# Reading an antibody interface on the chaperone Tir

An aspartate sits in a short loop of the molecular chaperone Tir, followed directly by a pair of glutamates. Nearby strands mix further acidic side chains with hydrophobic ones. This is the site our antibody Fv is modelled against.

Target: MSENFKKVKAFLQELEYTILQENSDEELFVVEKDDAGITNLIIDCEDPIVIIEGVLFDVKTKTTELFESLLKKNREIIHGAFVLDETGTKVFFRDTLQLENLDLNELEASLNSLELLLSEYATEIIEFSK

Starting design: VH: QVQLKQSDAELVKPGASVKISCKASGYDFTLYAMHWVKQKPEQGLDWIGYIKARWGFAKYNEKFKDKVTLTADKSSSTASMHLNSLTSEDSAVYFCKRNENGLSYWGQGTTLTVSS VL: DILMTQSHKFMSTSVGDRVSITCKASQDIEDYFAWYQQKPGRSPKVLIYSASTRDTGVPDRFTGSGSGTDFTLTISNVQSEDLTDYFCQQSYSLPRTFGVGTKLELK

Predicted complex (target, then binder):
């Protein structure tokens, strides 16, 4: 287990995230924070970066209006972005941070961005998943 | 149950390229790296590298970085190892394997024979 | 690279005996260490992981011990099916590295 992986674990615990799965060989966590609406969030330590990714919703009907709306909202997101999977059938939140000298504040900022995104866009996410 | 099924044995000529595949089932292919290991007769095991299918990130043992390319196809849950510029030194049994916190699950092995 | 050294390539024993196979790491690897068994024509199978934890279904006669640099696999009451190859592996850092193996043979 690398020092960076141990550091990220300590940060997740301090931020009161529940670690659902810890894959030490892959240096990957699956985490949740129920009161923030975050479920099955992937935290993957891939030196020199850490990848934060969680599924937001399934794309039922691919429309220009949907994708344009997501791209416009990305301008308002301070950390991370809405992204699509390879098939365009799922929308994720995704952020990447550097592992070198990563501190609690940097990880917290990315995770708070996701929490805020979920609270501000809850209604629209529901509409998009229809 | 975790299963890793590898492609059939290959007999190839020097200078050619070959692709060895490993189809995974019984788990979320995107949450675990797929590792590759080389075993020559009467020699030890050499770790080749791994690929994480979720991102397409691969890491290589330095001794194999110019010989091997690792890929993964999420839709078919299949990891592949491409070996180029084959020589007799590449003749070996190649295994895919998946780890889980110290545990490991191995494919059945693919025998590669490079012969003129 | 972390060198994993198994000092004996071959060891002779008899059914019912107690035998110990050793593996030494070139640096401290904590307990990021595993023992594998490999029968001829078969893929390796993990016996012990995290230095001392038996995998599910591995008989109690297999015991892993040690930490840091010195590791031991002990087989009590050796059975005929145990007369095969044993490899150690470190999972502390990349590249992953293996010992050259120890073949346990009938005396």
């Amino acid at each position: 287990m690398s020092e960076n992986f141990k550091k990220v674990k300590a940060f997740l615990q301090e931020l009161e995230y529940t670690i659902l799965q810890e894959n030490s060989d892959e240096e990957l966590f699956v985490v949740e924070k129920d009161d923030a609406g975050i479920t099955n969030l992937i935290i993957d330590c891939e030196d020199p970066i850490v990848i934060i990714e969680g599924v937001l919703f399934d794309v039922k009907t691919k429309t220009t209006e949907l994708f344009e709306s997501l791209l416009k909202k990305n301008r308002e997101i301070i950390h991370g972005a809405f992204v699509l999977d390879e098939t365009g059938t799922k929308v994720f939140f995704r952020d990447t941070l550097q592992l070198e000298n990563l501190d609690l504040n940097e990880l917290e900022a990315s995770l708070n961005s996701l929490e805020l995104l979920l609270s501000e866009y809850a209604t629209e996410i529901i509409e998009f998943s229809k | 149950q975790v299963q890793l099924k590898q492609s059939d044995a290959e007999l190839v000529k020097p200078g050619a390229s070959v692709k060895i595949s490993c189809k995974a089932s019984g788990y979320d292919f995107t949450l675990y790296a797929m590792h590759w290991v080389k075993q020559k007769p009467e020699q030890g095991l050499d770790w080749i590298g791994y690929i994480k299918a979720r991102w397409g990130f691969a890491k290589y043992n330095e001794k194999f970085k110019d010989k091997v390319t690792l890929t993964a196809d999420k839709s078919s849950s299949t990891a592949s190892m491409h070996l180029n510029s084959l020589t007799s030194e590449d003749s070996a049994v190649y295994f895919c394997k998946r780890n889980e916190n110290g545990l490991s699950y191995w494919g059945q092995g693919t025998t590669l024979t490079v012969s003129s | 690279d972390i060198l994993m050294t198994q000092s004996h390539k071959f060891m002779s024993t008899s059914v019912g005996d107690r035998v110990s196979i050793t593996c030494k790491a070139s640096q401290d690897i904590e307990d990021y260490f595993a023992w594998y068994q490999q029968k001829p024509g078969r893929s390796p199978k993990v016996l012990i992981y995290s230095a001392s934890t038996r995998d599910t279904g591995v008989p109690d006669r297999f015991t892993g011990s040690g930490s840091g640099t010195d590791f031991t696999l002990t087989i009590s009451n050796v059975q005929s099916e145990d007369l095969t190859d044993y490899f150690c592996q470190q999972s502390y850092s990349l590249p992953r590295t293996f010992g050259v193996g120890t073949k346990l043979e009938l005396k």

The structures and the shifts in binding all come from a computational model, and none is measured. Binder residues carry H: or L: for the heavy or light chain, target residues have no prefix, and numbering is sequential along each chain. Each round makes one change to the best design so far and is compared with it.

## Around the D25 loop

Round 1 makes L:Y32->R in CDR-L1, which is predicted to strengthen binding. The tyrosine rests against M1. Arginine keeps that contact, hydrogen-bonds to S24 and forms a salt bridge with D25. Elsewhere, H:Y50, H:K59 and H:G102 gain hydrogen bonds, while H:F57 leaves I51. A positive side chain seems a natural partner for this acidic loop, though the gain could have other sources. We carry the change forward.

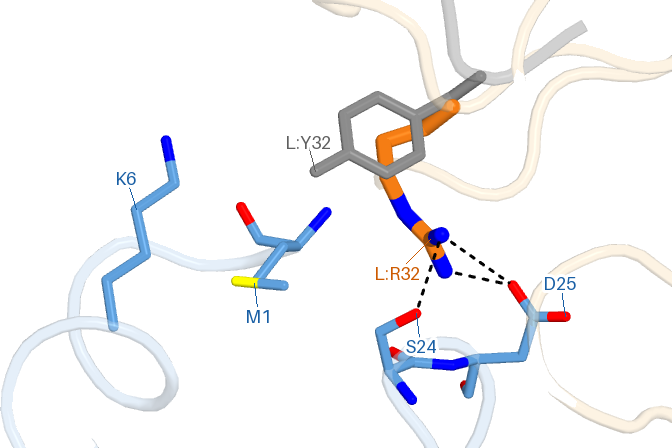
L:Y32->R, with the old side chain in gray, the new one in orange, and target residues M1, K6, S24 and D25 in blue. Each close-up shows one of several predicted models, with close polar atoms joined by dashes; the text counts only contacts that most of the models share.

In round 2, once H:N99->K is made in CDR-H3, the binder is expected to bind far more loosely. The asparagine lies against D25. The lysine variant cannot be placed reliably, so we have no new contacts to explain the loss.

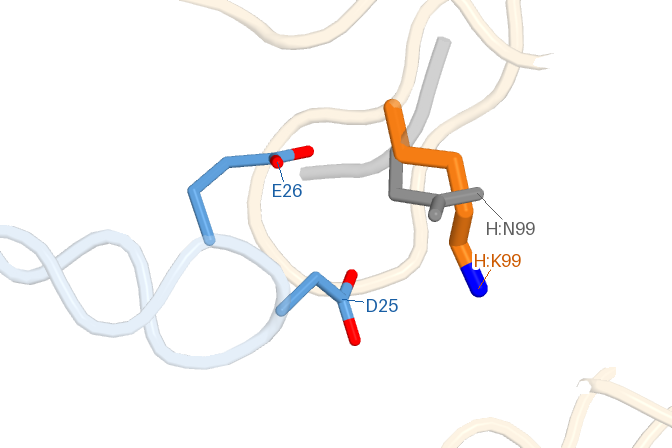
H:N99->K beside target D25 and E26.

Round 3, L:R32->Q, leaves the binder about as potent in the prediction. Glutamine gives up the bonds to S24 and D25 and only grazes M1, while H:F57 returns to I51. The salt bridge therefore looks dispensable, and round 1 may owe as much to removing tyrosine as to adding charge. We keep the arginine.

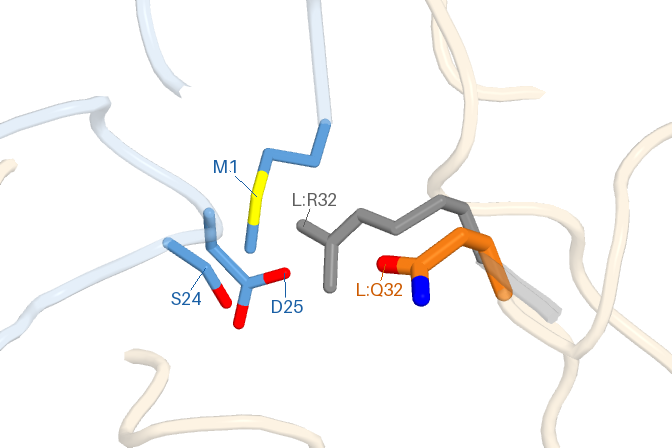
L:R32->Q with target M1, S24 and D25.

After H:A33->R in CDR-H1, round 4, the modelled interface is plausibly as stable as before. Both side chains touch E26, and arginine adds salt bridges to E27 and E46 and a hydrogen bond to the C45 backbone. However, H:K52 loses its bond to the E26 backbone. That loss, along with the cost of stripping water from charged groups, may cancel the gains. Alanine stays.

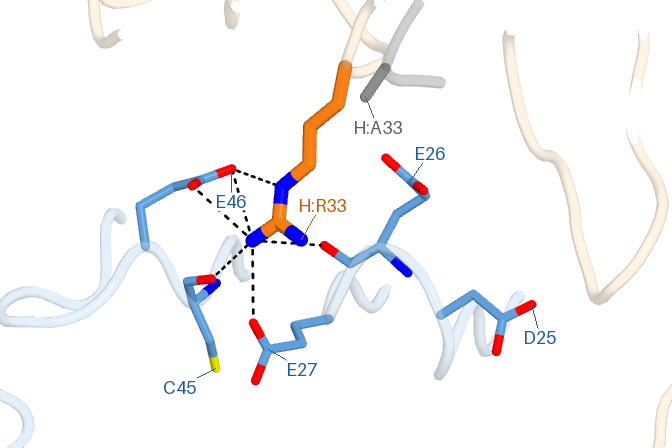
H:A33->R among target D25, E26, E27, C45 and E46.

## The heavy-chain loops and the target's strands

Round 5 is H:E100->L in CDR-H3, and the direction of predicted binding is downward. Glutamate only brushes N23 and D25, whereas leucine settles against N23. Meanwhile, the hydrogen bonds from H:Y50 to E46 and from H:K59 to the D47 backbone disappear, so the cost may be indirect.

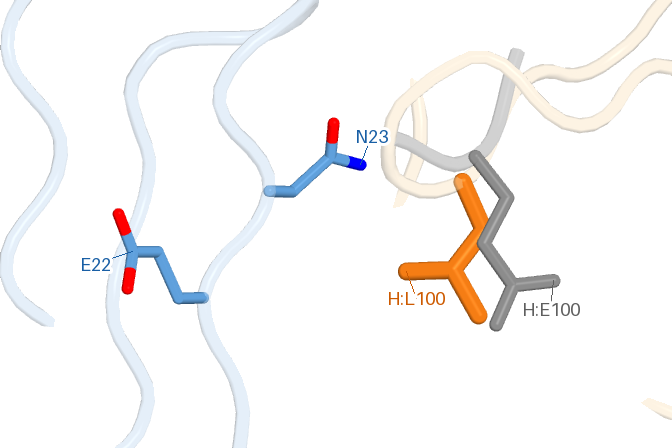
H:E100->L near target E22 and N23.

In round 6, our computational screen finds that H:W55->E in CDR-H2 weakens binding. Tryptophan lies across D44, I51 and E53 and hydrogen-bonds to D44. Glutamate still touches D44 and I51, but replaces that bond with a negative charge close to the aspartate. Repulsion is a likely cause, and the framework salt bridge from H:K74 to E86 is lost too.

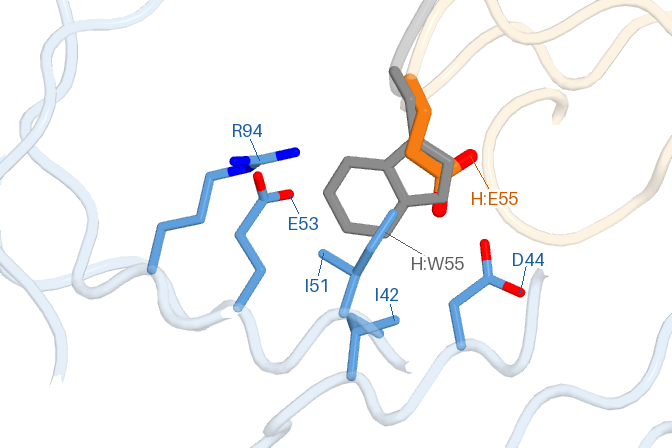
H:W55->E with target D44, I51, E53 and R94.

Round 7, H:Y32->W in CDR-H1, makes little difference to computed potency. Tyrosine skims Q21 and N23. The larger ring sits more fully on N23, but the H:Y50 and H:K59 hydrogen bonds go. Since they vanish here without a clear penalty, they are an incomplete explanation for round 5. Tyrosine stays.

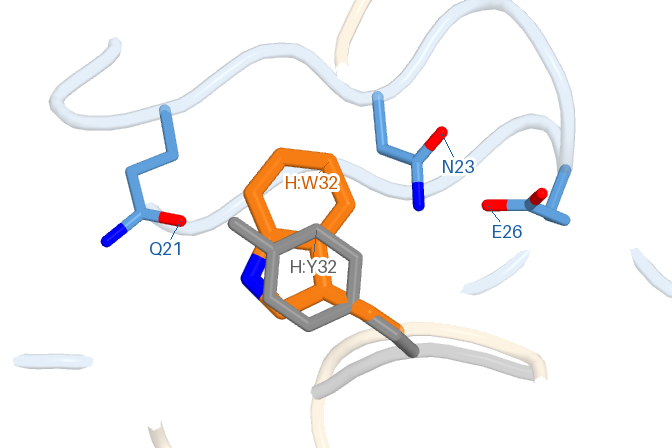
H:Y32->W beside target Q21, N23 and E26.

With H:R54->Y in CDR-H2, round 8, the interface is predicted to be far less stable. Arginine leans on I42, in a region whose acidic residues may suit its charge. The tyrosine variant yields no trustworthy arrangement, so the cause remains open.

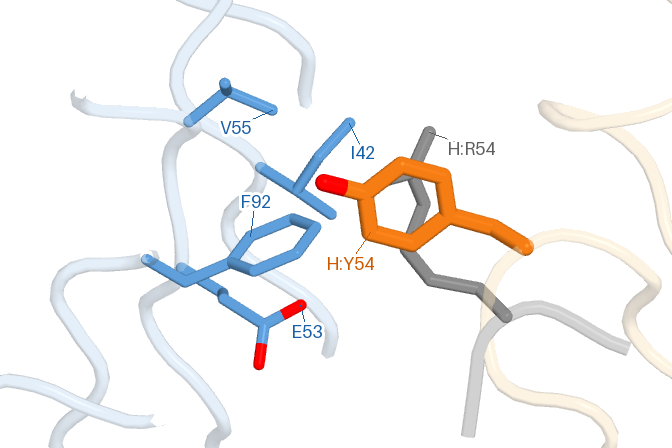
H:R54->Y with target I42, E53, V55 and F92.

## The CDR3 loops at D25

Round 9 brings L:R96->F in CDR-L3, and predicted binding moves upward. Arginine hydrogen-bonds to the D25 backbone, whereas phenylalanine packs against the residue. The heavy chain adjusts as well: H:L31 and H:Y32 engage Q21, and H:Y50 trades its bond to E46 for contact with E26, while H:K59 and H:N101 lose hydrogen bonds. Even beside an aspartate, shape may matter more than charge. This change joins L:R32 in the best design so far.

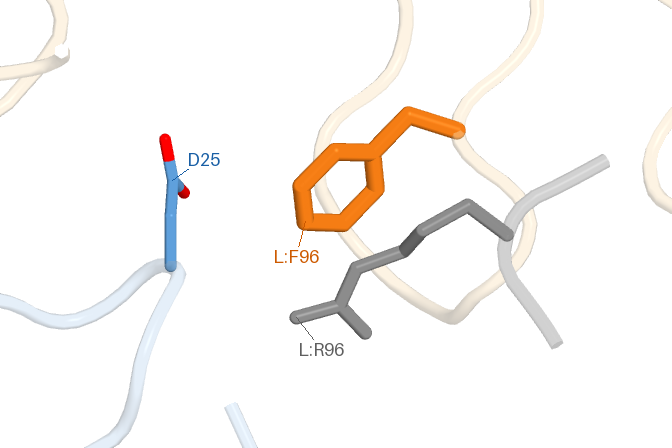
L:R96->F next to target D25.

Round 10 tries H:N99->K on this new background, and it is predicted to weaken binding greatly. Asparagine now hydrogen-bonds to D25. Lysine makes a salt bridge there instead, and H:Y32 loses contact with N23. Together with round 2, this suggests that the position suits a short polar group better than a long charged one.

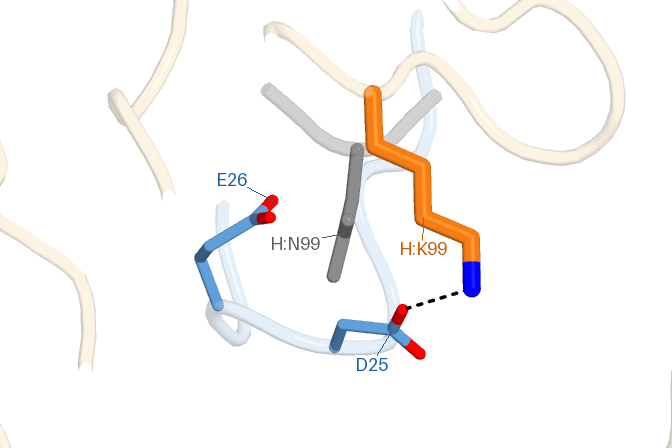
H:N99->K with target D25 and E26.

## CDR-H1 and CDR-H3

Once H:L31->F is made in CDR-H1 for round 11, the modelled binder holds the target more loosely. Leucine touches I42 while its backbone hydrogen-bonds to Q21 and N23. Phenylalanine lies against Q21, L28 and V30 without those bonds, and H:Y32 loses its contacts with Q21 and N23. H:A33 gains a backbone bond to E26, apparently too little to compensate.

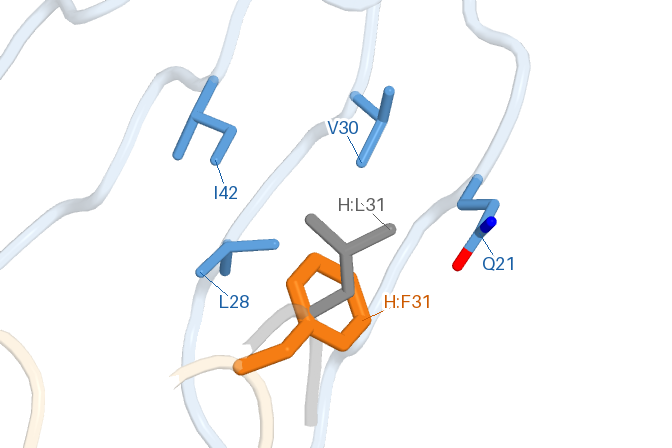
H:L31->F among target Q21, L28, V30 and I42.

Round 12, H:E100->A in CDR-H3, renders the binder less potent in the prediction. Neither residue touches the target steadily, so contacts do not explain the result. Because leucine also fares worse here, the glutamate may help to shape its own loop.

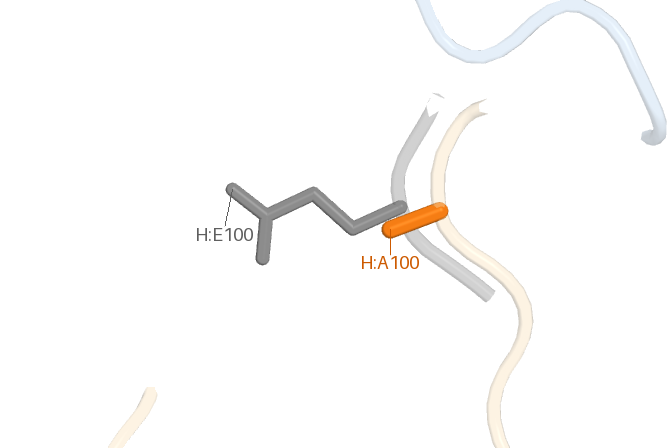
H:E100->A, with no target residue close enough to be drawn.

## The strand surface around E46 and I42

After H:W55->R in CDR-H2, round 13, the computed interface is plausibly more stable. Arginine gives up tryptophan's contacts with D44 and E53, stays on I51 and forms a salt bridge with E46. H:K52 also gains a hydrogen bond to the C45 backbone. Set beside round 6, this suggests that the local acids favor a positive charge, despite the like charge of nearby R94. We carry the change forward.

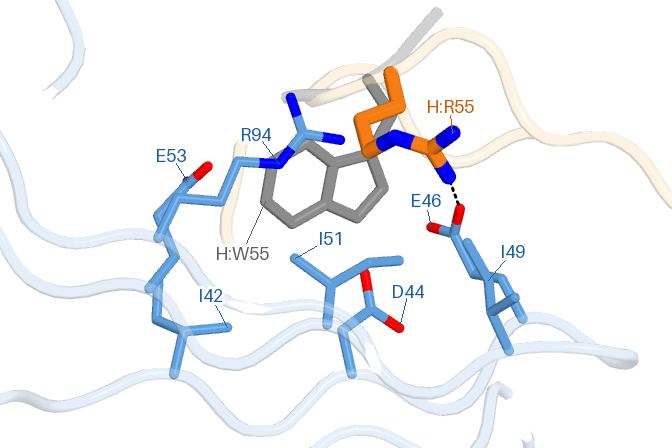
H:W55->R with target D44, E46, I51, E53 and R94.

Round 14 is H:F57->R in the same loop, and predicted binding falls steeply. A ring resting on E46 gives way to a salt bridge with it. H:Y32 gains a hydrogen bond to Q21, but the links from H:L31 to Q21, H:K52 to C45 and H:K74 to E86 break. E46 already pairs with H:K52 and H:R55, so another positive charge may crowd them.

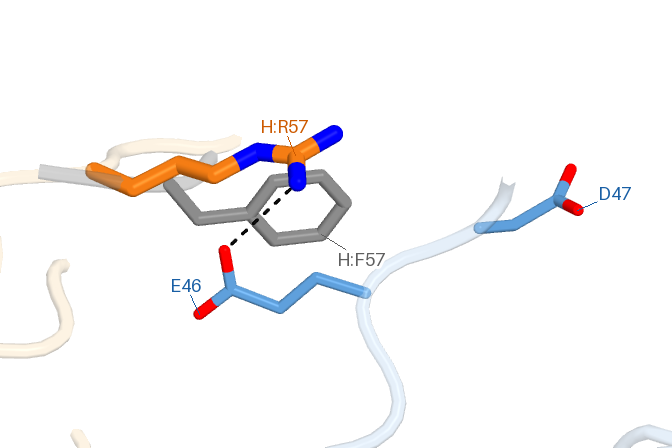
H:F57->R beside target E46 and D47.

Round 15 returns to H:L31->F, which is again predicted to weaken binding. This time the backbone bonds to Q21 and N23 survive, the ring touches V30 and N40 as well as I42, and H:Y32 gains a hydrogen bond to Q21. Broken backbone bonds thus cannot explain both phenylalanine results. The ring may simply fit less well, although the contacts do not show why.

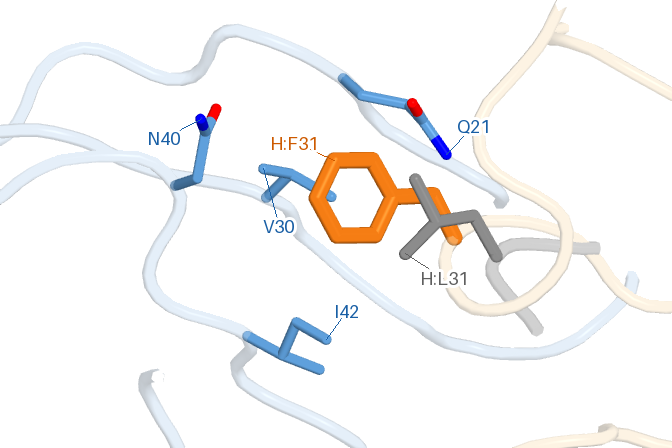
H:L31->F with target Q21, V30, N40 and I42.

## The whole interface

The best design overall combines L:Y32->R, L:R96->F and H:W55->R. It is predicted to bind far better than the starting design, and its interface is modelled with confidence.

Final design: VH: QVQLKQSDAELVKPGASVKISCKASGYDFTLYAMHWVKQKPEQGLDWIGYIKARRGFAKYNEKFKDKVTLTADKSSSTASMHLNSLTSEDSAVYFCKRNENGLSYWGQGTTLTVSS VL: DILMTQSHKFMSTSVGDRVSITCKASQDIEDRFAWYQQKPGRSPKVLIYSASTRDTGVPDRFTGSGSGTDFTLTISNVQSEDLTDYFCQQSYSLPFTFGVGTKLELK

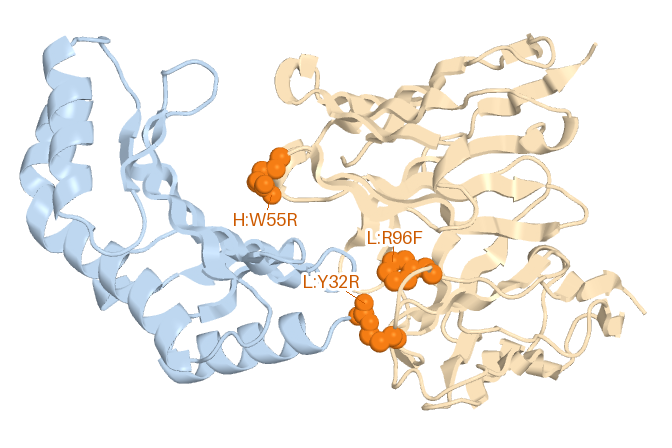
The final complex, with the target in pale blue, the binder in pale orange and the side chains that differ from the start as orange spheres.

What does this target want from a binder? On its acidic strands, the predictions favor long, positive side chains in CDR-H2. H:K52 pairs with D44 and E46, H:R54 with E53, and H:R55 with E46, while the arginines also cover I42 and I51. Beside them, H:F57 is better left aromatic.

Around D25, the predictions favor a short polar residue at H:N99 and a hydrophobic ring at L:F96. Glutamine serves about as well as L:R32. They also favor keeping H:L31 against I42, and keeping H:E100 despite its lack of steady contact.

The changes to avoid, by these predictions, are an acid at H:55, phenylalanine at H:31, tyrosine at H:54, lysine at H:99 and arginine at H:57. Even on so acidic a surface, a new salt bridge seems to help only where the side chain also fits among its neighbors.